The binder covered a patch of 6,7-dimethyl-8-ribityllumazine synthase from green plants. On this target surface, a loop carrying F52 and N53 led into a helix bearing D54, L55, V56, K58, L59 and E62. Alongside lay a second helix with M151, E152 and L155, followed by the loop of A158, G159 and G160. The binder, an 89-residue miniprotein, met this surface with its third and fourth helices.

Target sequence: MRVSNVSGASVPQQAQRRQQRRALRVRAEATIRHGAVVAKPDMRFAVVVGRFNDLVTKLLLEGALGAFKSHGANLDNVQVVWVPGSFELPVVAKAMAKSGKFDAVVCIGVVVRGATTHYDAVVSAATSGVLNAGVDTGVPTVFGVLTCDTMEQALDRAGGKVGNKGGEAAITAIETANLLAELRGEGLAAPAWGPAK

Starting binder: SRYARMSRREARRLIRRIRRMLRSGRPSEAEFERLGRATSNFYAKFMVDMIRAGFRVAARAGPKRSRLLRRLARETLRFLLELAESFAR

Co-folded model of the target and the binder:
Amino acid sequence: MRVSNVSGASVPQQAQRRQQRRALRVRAEATIRHGAVVAKPDMRFAVVVGRFNDLVTKLLLEGALGAFKSHGANLDNVQVVWVPGSFELPVVAKAMAKSGKFDAVVCIGVVVRGATTHYDAVVSAATSGVLNAGVDTGVPTVFGVLTCDTMEQALDRAGGKVGNKGGEAAITAIETANLLAELRGEGLAAPAWGPAK
Amino acid sequence: SRYARMSRREARRLIRRIRRMLRSGRPSEAEFERLGRATSNFYAKFMVDMIRAGFRVAARAGPKRSRLLRRLARETLRFLLELAESFAR
């Protein structure tokens, strides 16, 4: 229940019990859950990487692999595949998610306005395709794609002062995979590949 | 195709300029400008812009990142050379 409790009053125990149990200082406390950001060593990850703008996507991939390793993943359980560009990320990501072999999929790509033909079309296809790959399969499919106005902005988000988007995507994959595993283990979420209901 | 429209003459111009730039170690902004003008191929122009950006960011980065960015940018410039060589055959 979302209704906020607003009153707490001290009242004589006898009368207060009858009234205050009914008018009860009801403070519903939600059960709050977060996925762990530390991977179990047996967790398996796929990383799908666009070759277009590979100067930047190589930096993003290095960030993702570094983050997997530093957060407890066994890199022997990380499968890296290369695709031509960001438009091809969804089809491969969904196929890998559907295999049942991965706890999460990370999609890495770079789309820069003016450097990529049909920028809006590629961004739209990659964004909705990656979203739908995760929603349709129940396997986290993380959007680690830079969409930038300049190449310098993309490079700055690939290991520069503002961090590494590929590394951030890897951590998101770990956290989301851990959260779903916990929910499923407690019967609070449908299994992958067949949402109940 | 992304690379479908590069003539042999255009490719040879790119080859000459890229080889000179690879020898220089730190190509200038003017060299990147001339390289971009030497091609009408859409994707080659964007590769030039990406390589140029790599050197620009390297110039303002710390020593480790600067060396990494210059190495990757030079590898990308060498890939563009190999692409131009394939069209010149």
């Amino acid at each position: 229940m979302r209704v906020s409790n607003v009153s707490g009053a001290s009242v004589p125990q006898q009368a207060q019990r009858r009234q205050q149990r009914r008018a009860l200082r009801v403070r519903a406390e939600a059960t709050i859950r977060h996925g762990a950001v530390v991977a179990k060593p047996d967790m398996r990850f796929a990383v799908v990487v666009g070759r277009f703008n590979d100067l930047v996507t190589k930096l993003l991939l290095e960030g993702a692999l570094g983050a997997f390793k530093s957060h407890g993943a066994n890199l022997d359980n990380v499968q890296v595949v290369w695709v031509p560009g960001s438009f091809e990320l969804p089809v491969v990501a969904k196929a890998m998610a559907k295999s049942g072999k991965f706890d999460a999929v990370v999609c890495i790509g770079v789309v820069v306005r003016g450097a990529t033909t049909h920028y809006d079309a590629v961004v739209s296809a990659a964004t909705s395709g990656v979203l739908n790959a995760g929603v349709d399969t129940g396997v986290p499919t993380v959007f680690g794609v830079l969409t930038c106005d300049t190449m310098e902005q993309a490079l700055d988000r690939a290991g520069g002062k503002v961090g590494n988007k590929g590394g951030e995507a890897a951590i998101t994959a770990i956290e989301t995979a851990n959260l779903l595993a916990e929910l499923r283990g407690e019967g609070l979420a449908a299994p992958a590949w067949g949402p109940a209901k | 195709s992304r690379y479908a429209r590069m003539s042999r003459r255009e490719a040879r111009r790119l080859i000459r300029r890229i080889r000179r730039m690879l020898r220089s170690g730190r190509p200038s902004e003017a060299e990147f400008e001339r390289l971009g003008r030497a091609t009408s191929n859409f994707y080659a122009k964007f590769m030039v812009d990406m390589i140029r950006a790599g050197f620009r960011v390297a110039a303002r980065a710390g020593p480790k990142r600067s060396r990494l960015l210059r190495r990757l940018a030079r590898e990308t410039l060498r890939f563009l050379l190999e692409l131009a060589e394939s069209f010149a055959r």

All structures and binding outcomes here came from a prediction model, and none was measured in an assay. Each design was made from, and compared with, the best one so far, called the template. Substitutions always refer to the binder.

## Design 1: L72F

With L72F, predicted binding was essentially unchanged. On helix 4, leucine had rested against the target's L55 and L59, whereas the larger phenylalanine lay against K58, L59 and E62. Binder T76 gained a hydrogen bond to target D54, but binder F42 and R60 lost contacts. These changes may have cancelled out, and the template kept leucine.

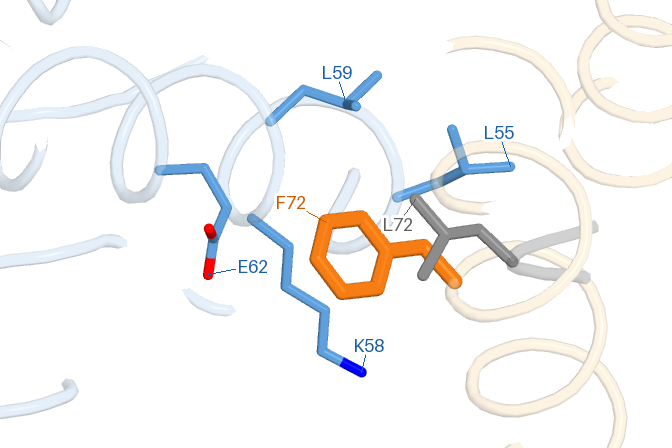
L72F beside target L55, K58, L59 and E62, with the old side chain gray, the new one orange and target residues blue. Throughout, dashed lines are the polar contacts of just the one model drawn; the description keeps to bonds found in a majority of the models.

## Design 2: A53E + R60M

A53E + R60M was much less likely to bind, by the model, and was discarded. On helix 3, A53 had touched the target's M151, and R60 had formed a salt bridge with its D156. The variant could not be placed reliably. Crowding a glutamate near target E152 and removing the bridge were both possible causes.

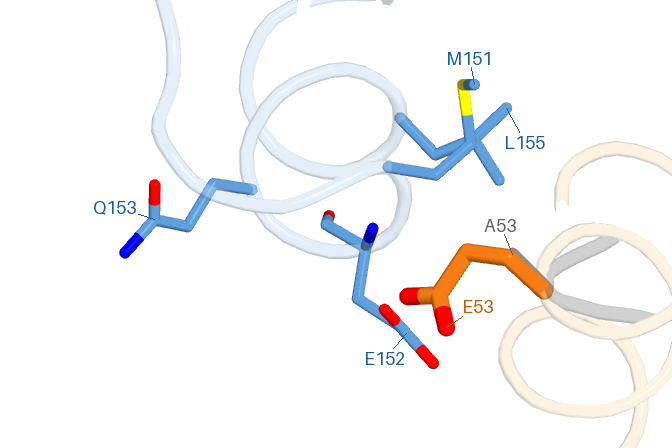
A53E, overlaid on the template's pose, near target M151, E152 and L155.

## Design 3: M50E + L68R

M50E + L68R was predicted to bind more tightly and became the template. Glutamate kept methionine's contacts with target N53, L55 and M151 and added hydrogen bonds to the backbone of target D54, L55 and V56. Exposed amide groups at the start of a helix suit a carboxylate, which may have outweighed repulsion from D54. On helix 4, position 68 traded contact with target L59 for a salt bridge to E62. Either substitution could have contributed.

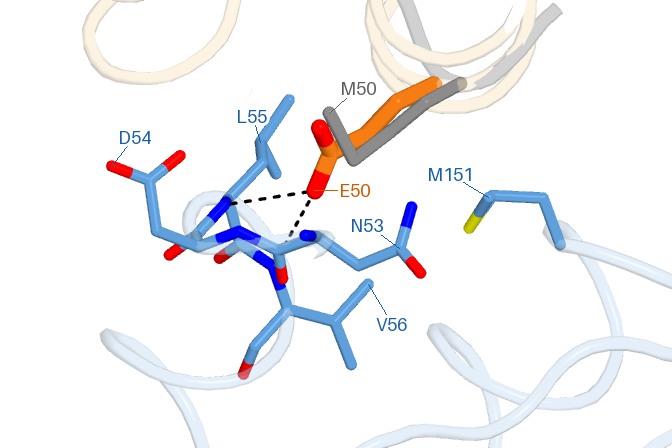
M50E with target N53, D54, L55, V56 and M151.

## Design 4: A53L + R65Y

Predicted binding weakened sharply with A53L + R65Y, so the template stood. R65, on helix 4, had donated hydrogen bonds to the backbone of target L155, A158 and G159, an arrangement tyrosine could hardly reproduce. Leucine might also have crowded target M151, where alanine had fitted. No dependable pose emerged to distinguish these explanations.

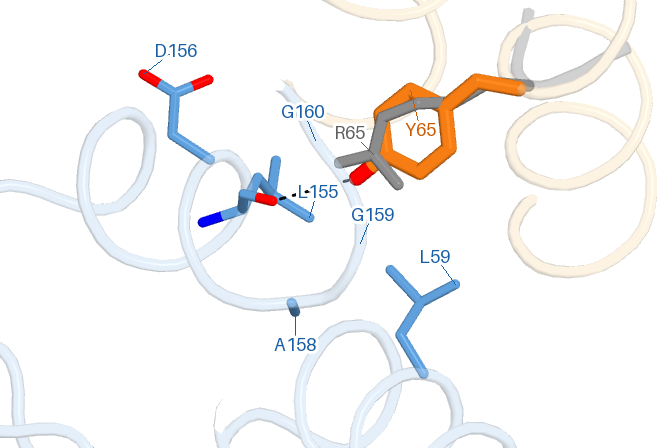
R65Y near target L155, A158, G159 and G160.

## Design 5: L69M

L69M alone made the binder far less likely to bind, by the model, and was dropped. On helix 4, leucine had only grazed target L55, L59 and L155. Methionine pressed more fully against L59 and L155, while binder L72 lost its contact with target L55. The longer side chain may have disturbed nearby packing, though the contacts did not clearly account for so large a loss.

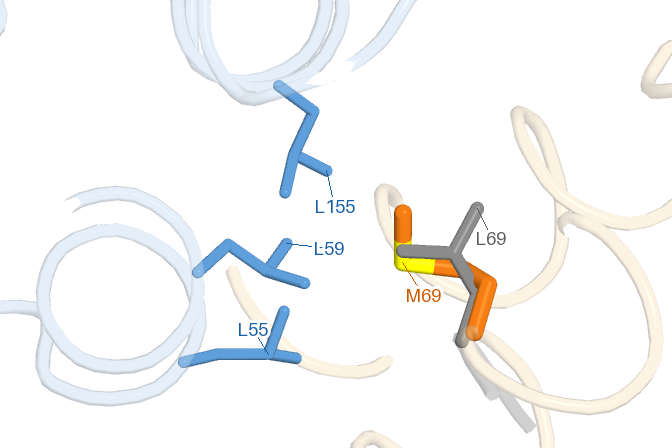
L69M among target L55, L59 and L155.

## Design 6: Y43I + E50M

Y43I + E50M was predicted to bind much more weakly and was rejected. It removed both the helix 3 aromatic ring that had lain against target F52 and the glutamate that had bonded to the target backbone. The model found no reliable placement. Since the starting binder had docked with M50, losing the tyrosine plausibly added to the damage.

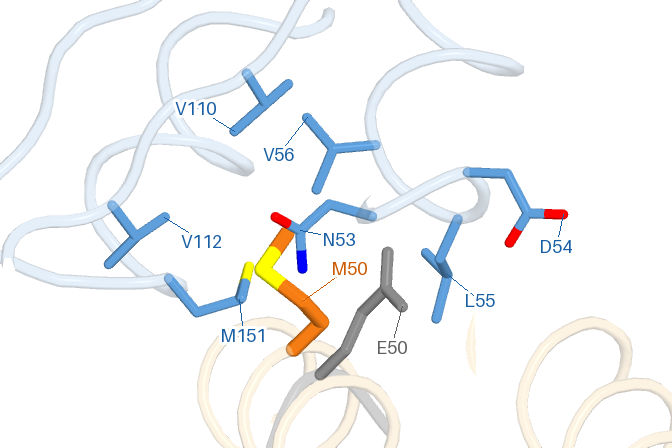
E50M, overlaid on the template's pose, near target N53, D54, L55, V56 and M151.

## Design 7: G54A + F79Q

By the model, G54A + F79Q was more likely to bind, and it replaced the template. Glycine on helix 3 had just brushed target L155, while alanine set its methyl group against target L55. On helix 4, F79 had made no lasting contact, and glutamine only skimmed target D54 and K58. Alanine might have filled a small gap and steadied its helix, but its effect was not isolated.

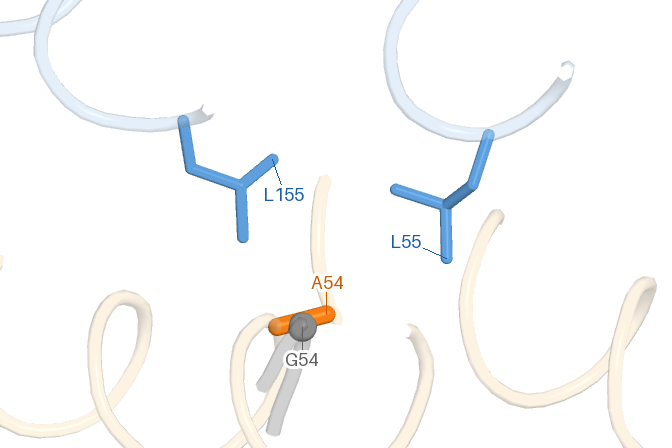
G54A with target L55 and L155.

## Design 8: R65N + Q79E

R65N + Q79E brought a large fall in predicted binding and was not kept. Asparagine, much shorter than arginine, lost the hydrogen bonds to target L155, A158 and G159. E79 formed a salt bridge with target K58 but also approached the like-charged D54, and binder R60 lost its bridge to target E152. The missing backbone bonds seemed the likeliest cause.

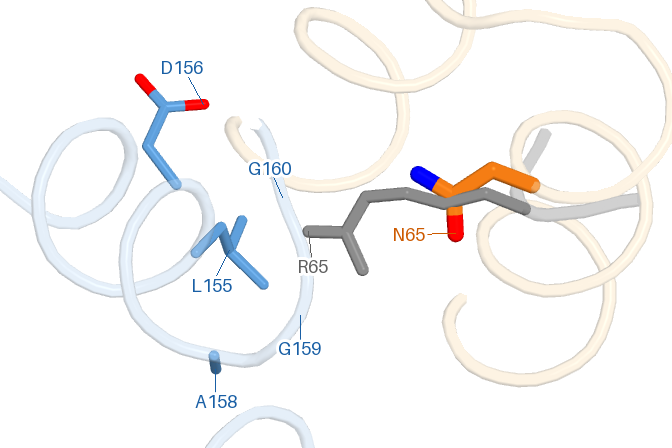
R65N near target L155, A158, G159 and G160.

## Design 9: R65D

On its own, R65D was far less likely to bind, by the model, and the template retained arginine. Aspartate made no persistent target contact, being short and unable to donate hydrogen bonds to backbone carbonyls. Binder R60 again lost target E152 and now sat near the positive K161. This single substitution supported the inference that R65 anchored the binder at the target's loop.

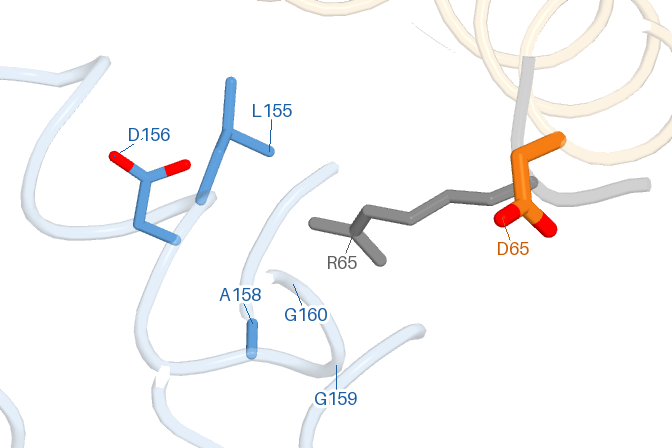
R65D near target L155, A158, G159 and G160.

## Design 10: I51K + L69V

The model predicted much weaker binding for I51K + L69V, which was set aside. I51, on helix 3, had lightly touched target L55, as L69 had touched L59 and L155. The variant had no trustworthy pose. A new charge and a shorter side chain might have disrupted hydrophobic packing, including the binder's own core.

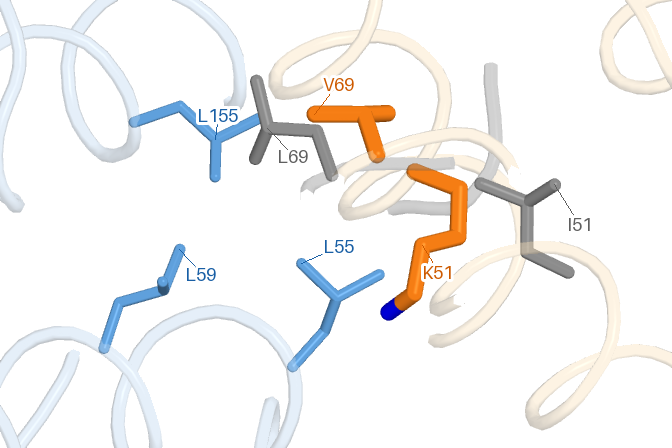
I51K and L69V, overlaid on the template's pose, near target L55, L59 and L155.

## Design 11: R68V + Q79H

R68V + Q79H was about as likely to bind as the template, by the model, and did not replace it. Valine gave up the salt bridge to target E62 and scarcely reached L59, while histidine skimmed target D54 and K58 as glutamine had. The bridge thus appeared dispensable, hinting that E50 had mattered more in design 3.

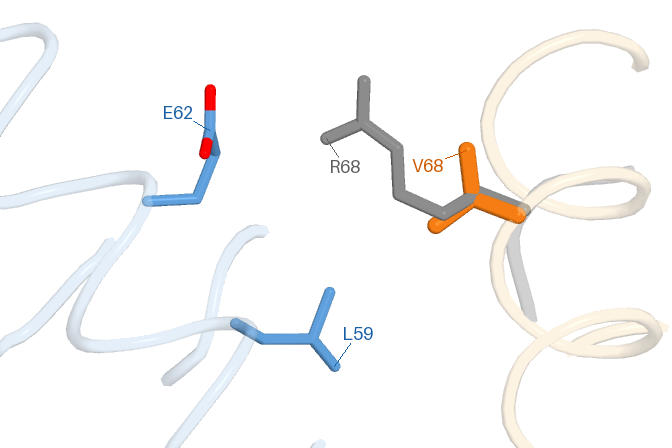
R68V beside target L59 and E62.

## Design 12: E50L + Q79E

E50L + Q79E was predicted to bind more weakly and went no further. Leucine preserved the contacts with target N53, L55 and M151 but could not hydrogen-bond to the backbone of L55. E79 again sat between attraction to target K58 and repulsion from D54. Binder F46 gained contacts, while F42 left target F52. The result fitted a role for E50's carboxylate, although Q79E could have shared the blame.

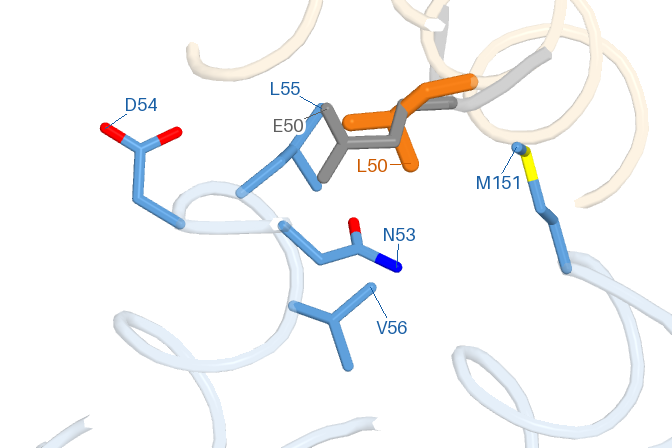
E50L with target N53, D54, L55, V56 and M151.

## Design 13: A53G + A54D

With A53G + A54D, the binder was much less likely to bind, by the model, and both alanines stayed in the template. A53 had nestled against target M151 and E152, and A54 against target L55. The variant's position was uncertain. Glycine may have loosened helix 3, and aspartate would have put a charge against a hydrophobic surface.

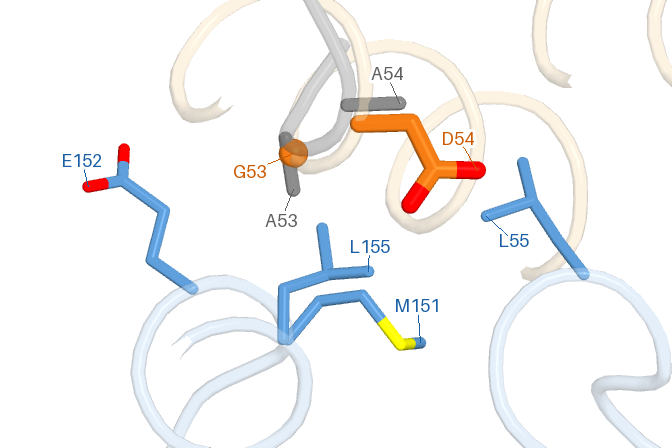
A53G and A54D, overlaid on the template's pose, near target L55, M151, E152 and L155.

## Design 14: R56Y

R56Y tightened predicted binding and gave a new template. On helix 3, arginine had both leaned on target E152 and formed a salt bridge with it. Tyrosine kept the packing, and binder R52 took over the bridge. Binder F46 reached target V112 and binder D49 met target M151, while R60 lost its bridges to target E152 and D156. Closer seating of helix 3 may have outweighed those exposed charge pairs.

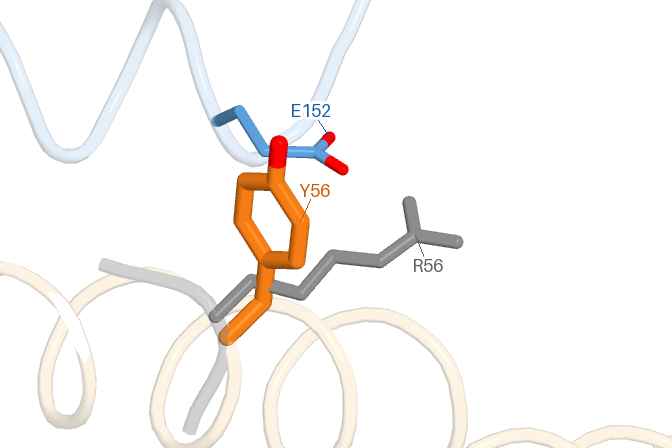
R56Y against target E152.

## Design 15: D49S + Y56R

D49S + Y56R weakened predicted binding and was not adopted. Serine, on helix 3, made only faint contact with target M151, where aspartate had sat snugly. The salt bridges of binder R56 and R60 returned, but binder R52 lost target E152 and F46 lost target V112. This largely reversed the previous rearrangement, leaving serine's own effect unclear.

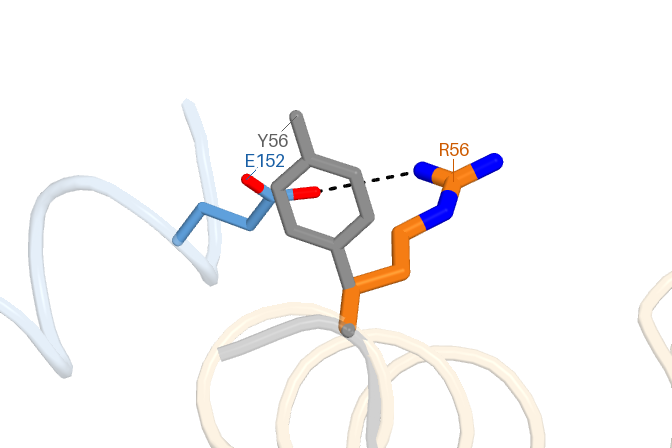
Y56R beside target E152.

## Design 16: A11G

A11G made no appreciable difference to predicted binding, and the template kept alanine. Neither residue contacted the target from this site on helix 1. Binder R65 regained a contact with target G160, with no evident benefit.

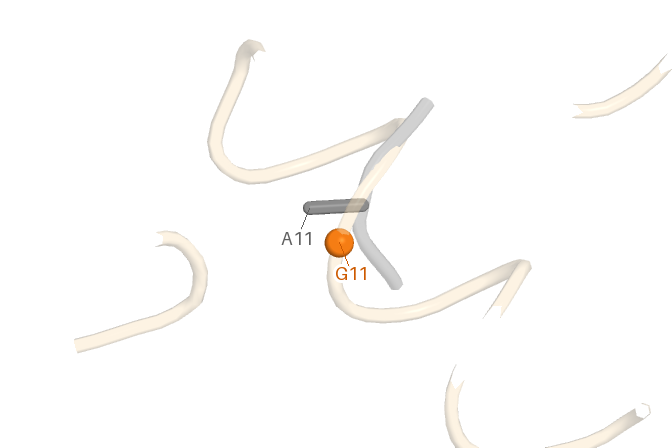
A11G, with no target residue close enough to be drawn.

## Design 17: M21V + Y56R

M21V + Y56R was less likely to bind, by the model, so the template remained. Position 21, on helix 1, stayed clear of the target. Arginine again restored the bridges of binder positions 56 and 60, while binder F46, D49 and R52 lost their contacts with target V112, M151 and E152, respectively. The repeated pattern pointed to Y56R, though an effect of M21V on the fold could not be excluded.

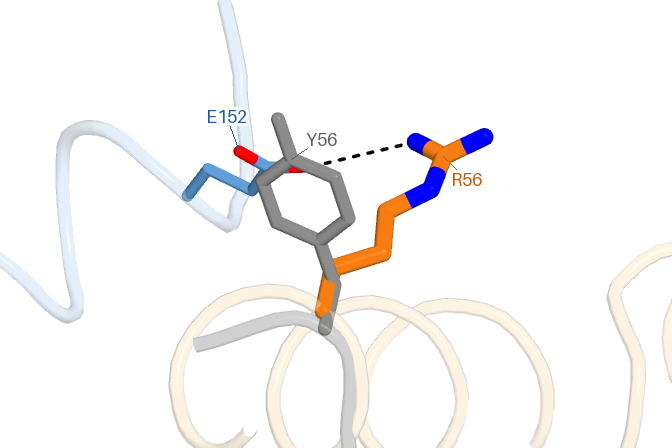
Y56R next to target E152.

## What the predictions favored

The best binder was design 14, carrying M50E + G54A + R56Y + L68R + F79Q. It was predicted to bind far more tightly than the starting binder, with a confidently modelled interface.

Final binder: SRYARMSRREARRLIRRIRRMLRSGRPSEAEFERLGRATSNFYAKFMVDEIRAAFYVAARAGPKRSRRLRRLARETLRQLLELAESFAR

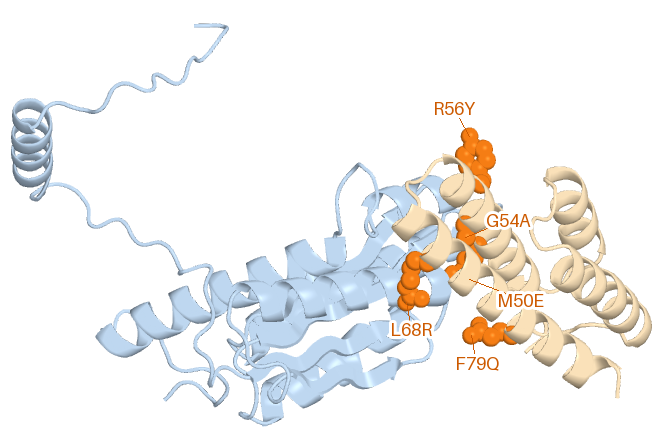
The final complex, with the target pale blue, the binder pale orange and the side chains that differ from the start as orange spheres.

The predictions favored side chains that bonded to the target's backbone: arginine at binder position 65 for L155, A158 and G159, and probably glutamate at 50 for D54 and L55. Between these anchors, the best design placed alanines at 53 and 54 against target M151 and L55, with V57 against target L155 and L72 against target L55 and L59. Binder aromatics F42, Y43 and F46 covered target F52. Tyrosine was preferred to arginine at binder position 56, with R52 supplying the charge partner for target E152.

The predictions argued against replacing binder R65 or putting methionine at 69. Changes to the two alanines, Y43 or I51 also fared badly, though only in paired substitutions. Binder positions 68 and 79 tolerated some change, and extra salt bridges alone were a poor guide to predicted binding.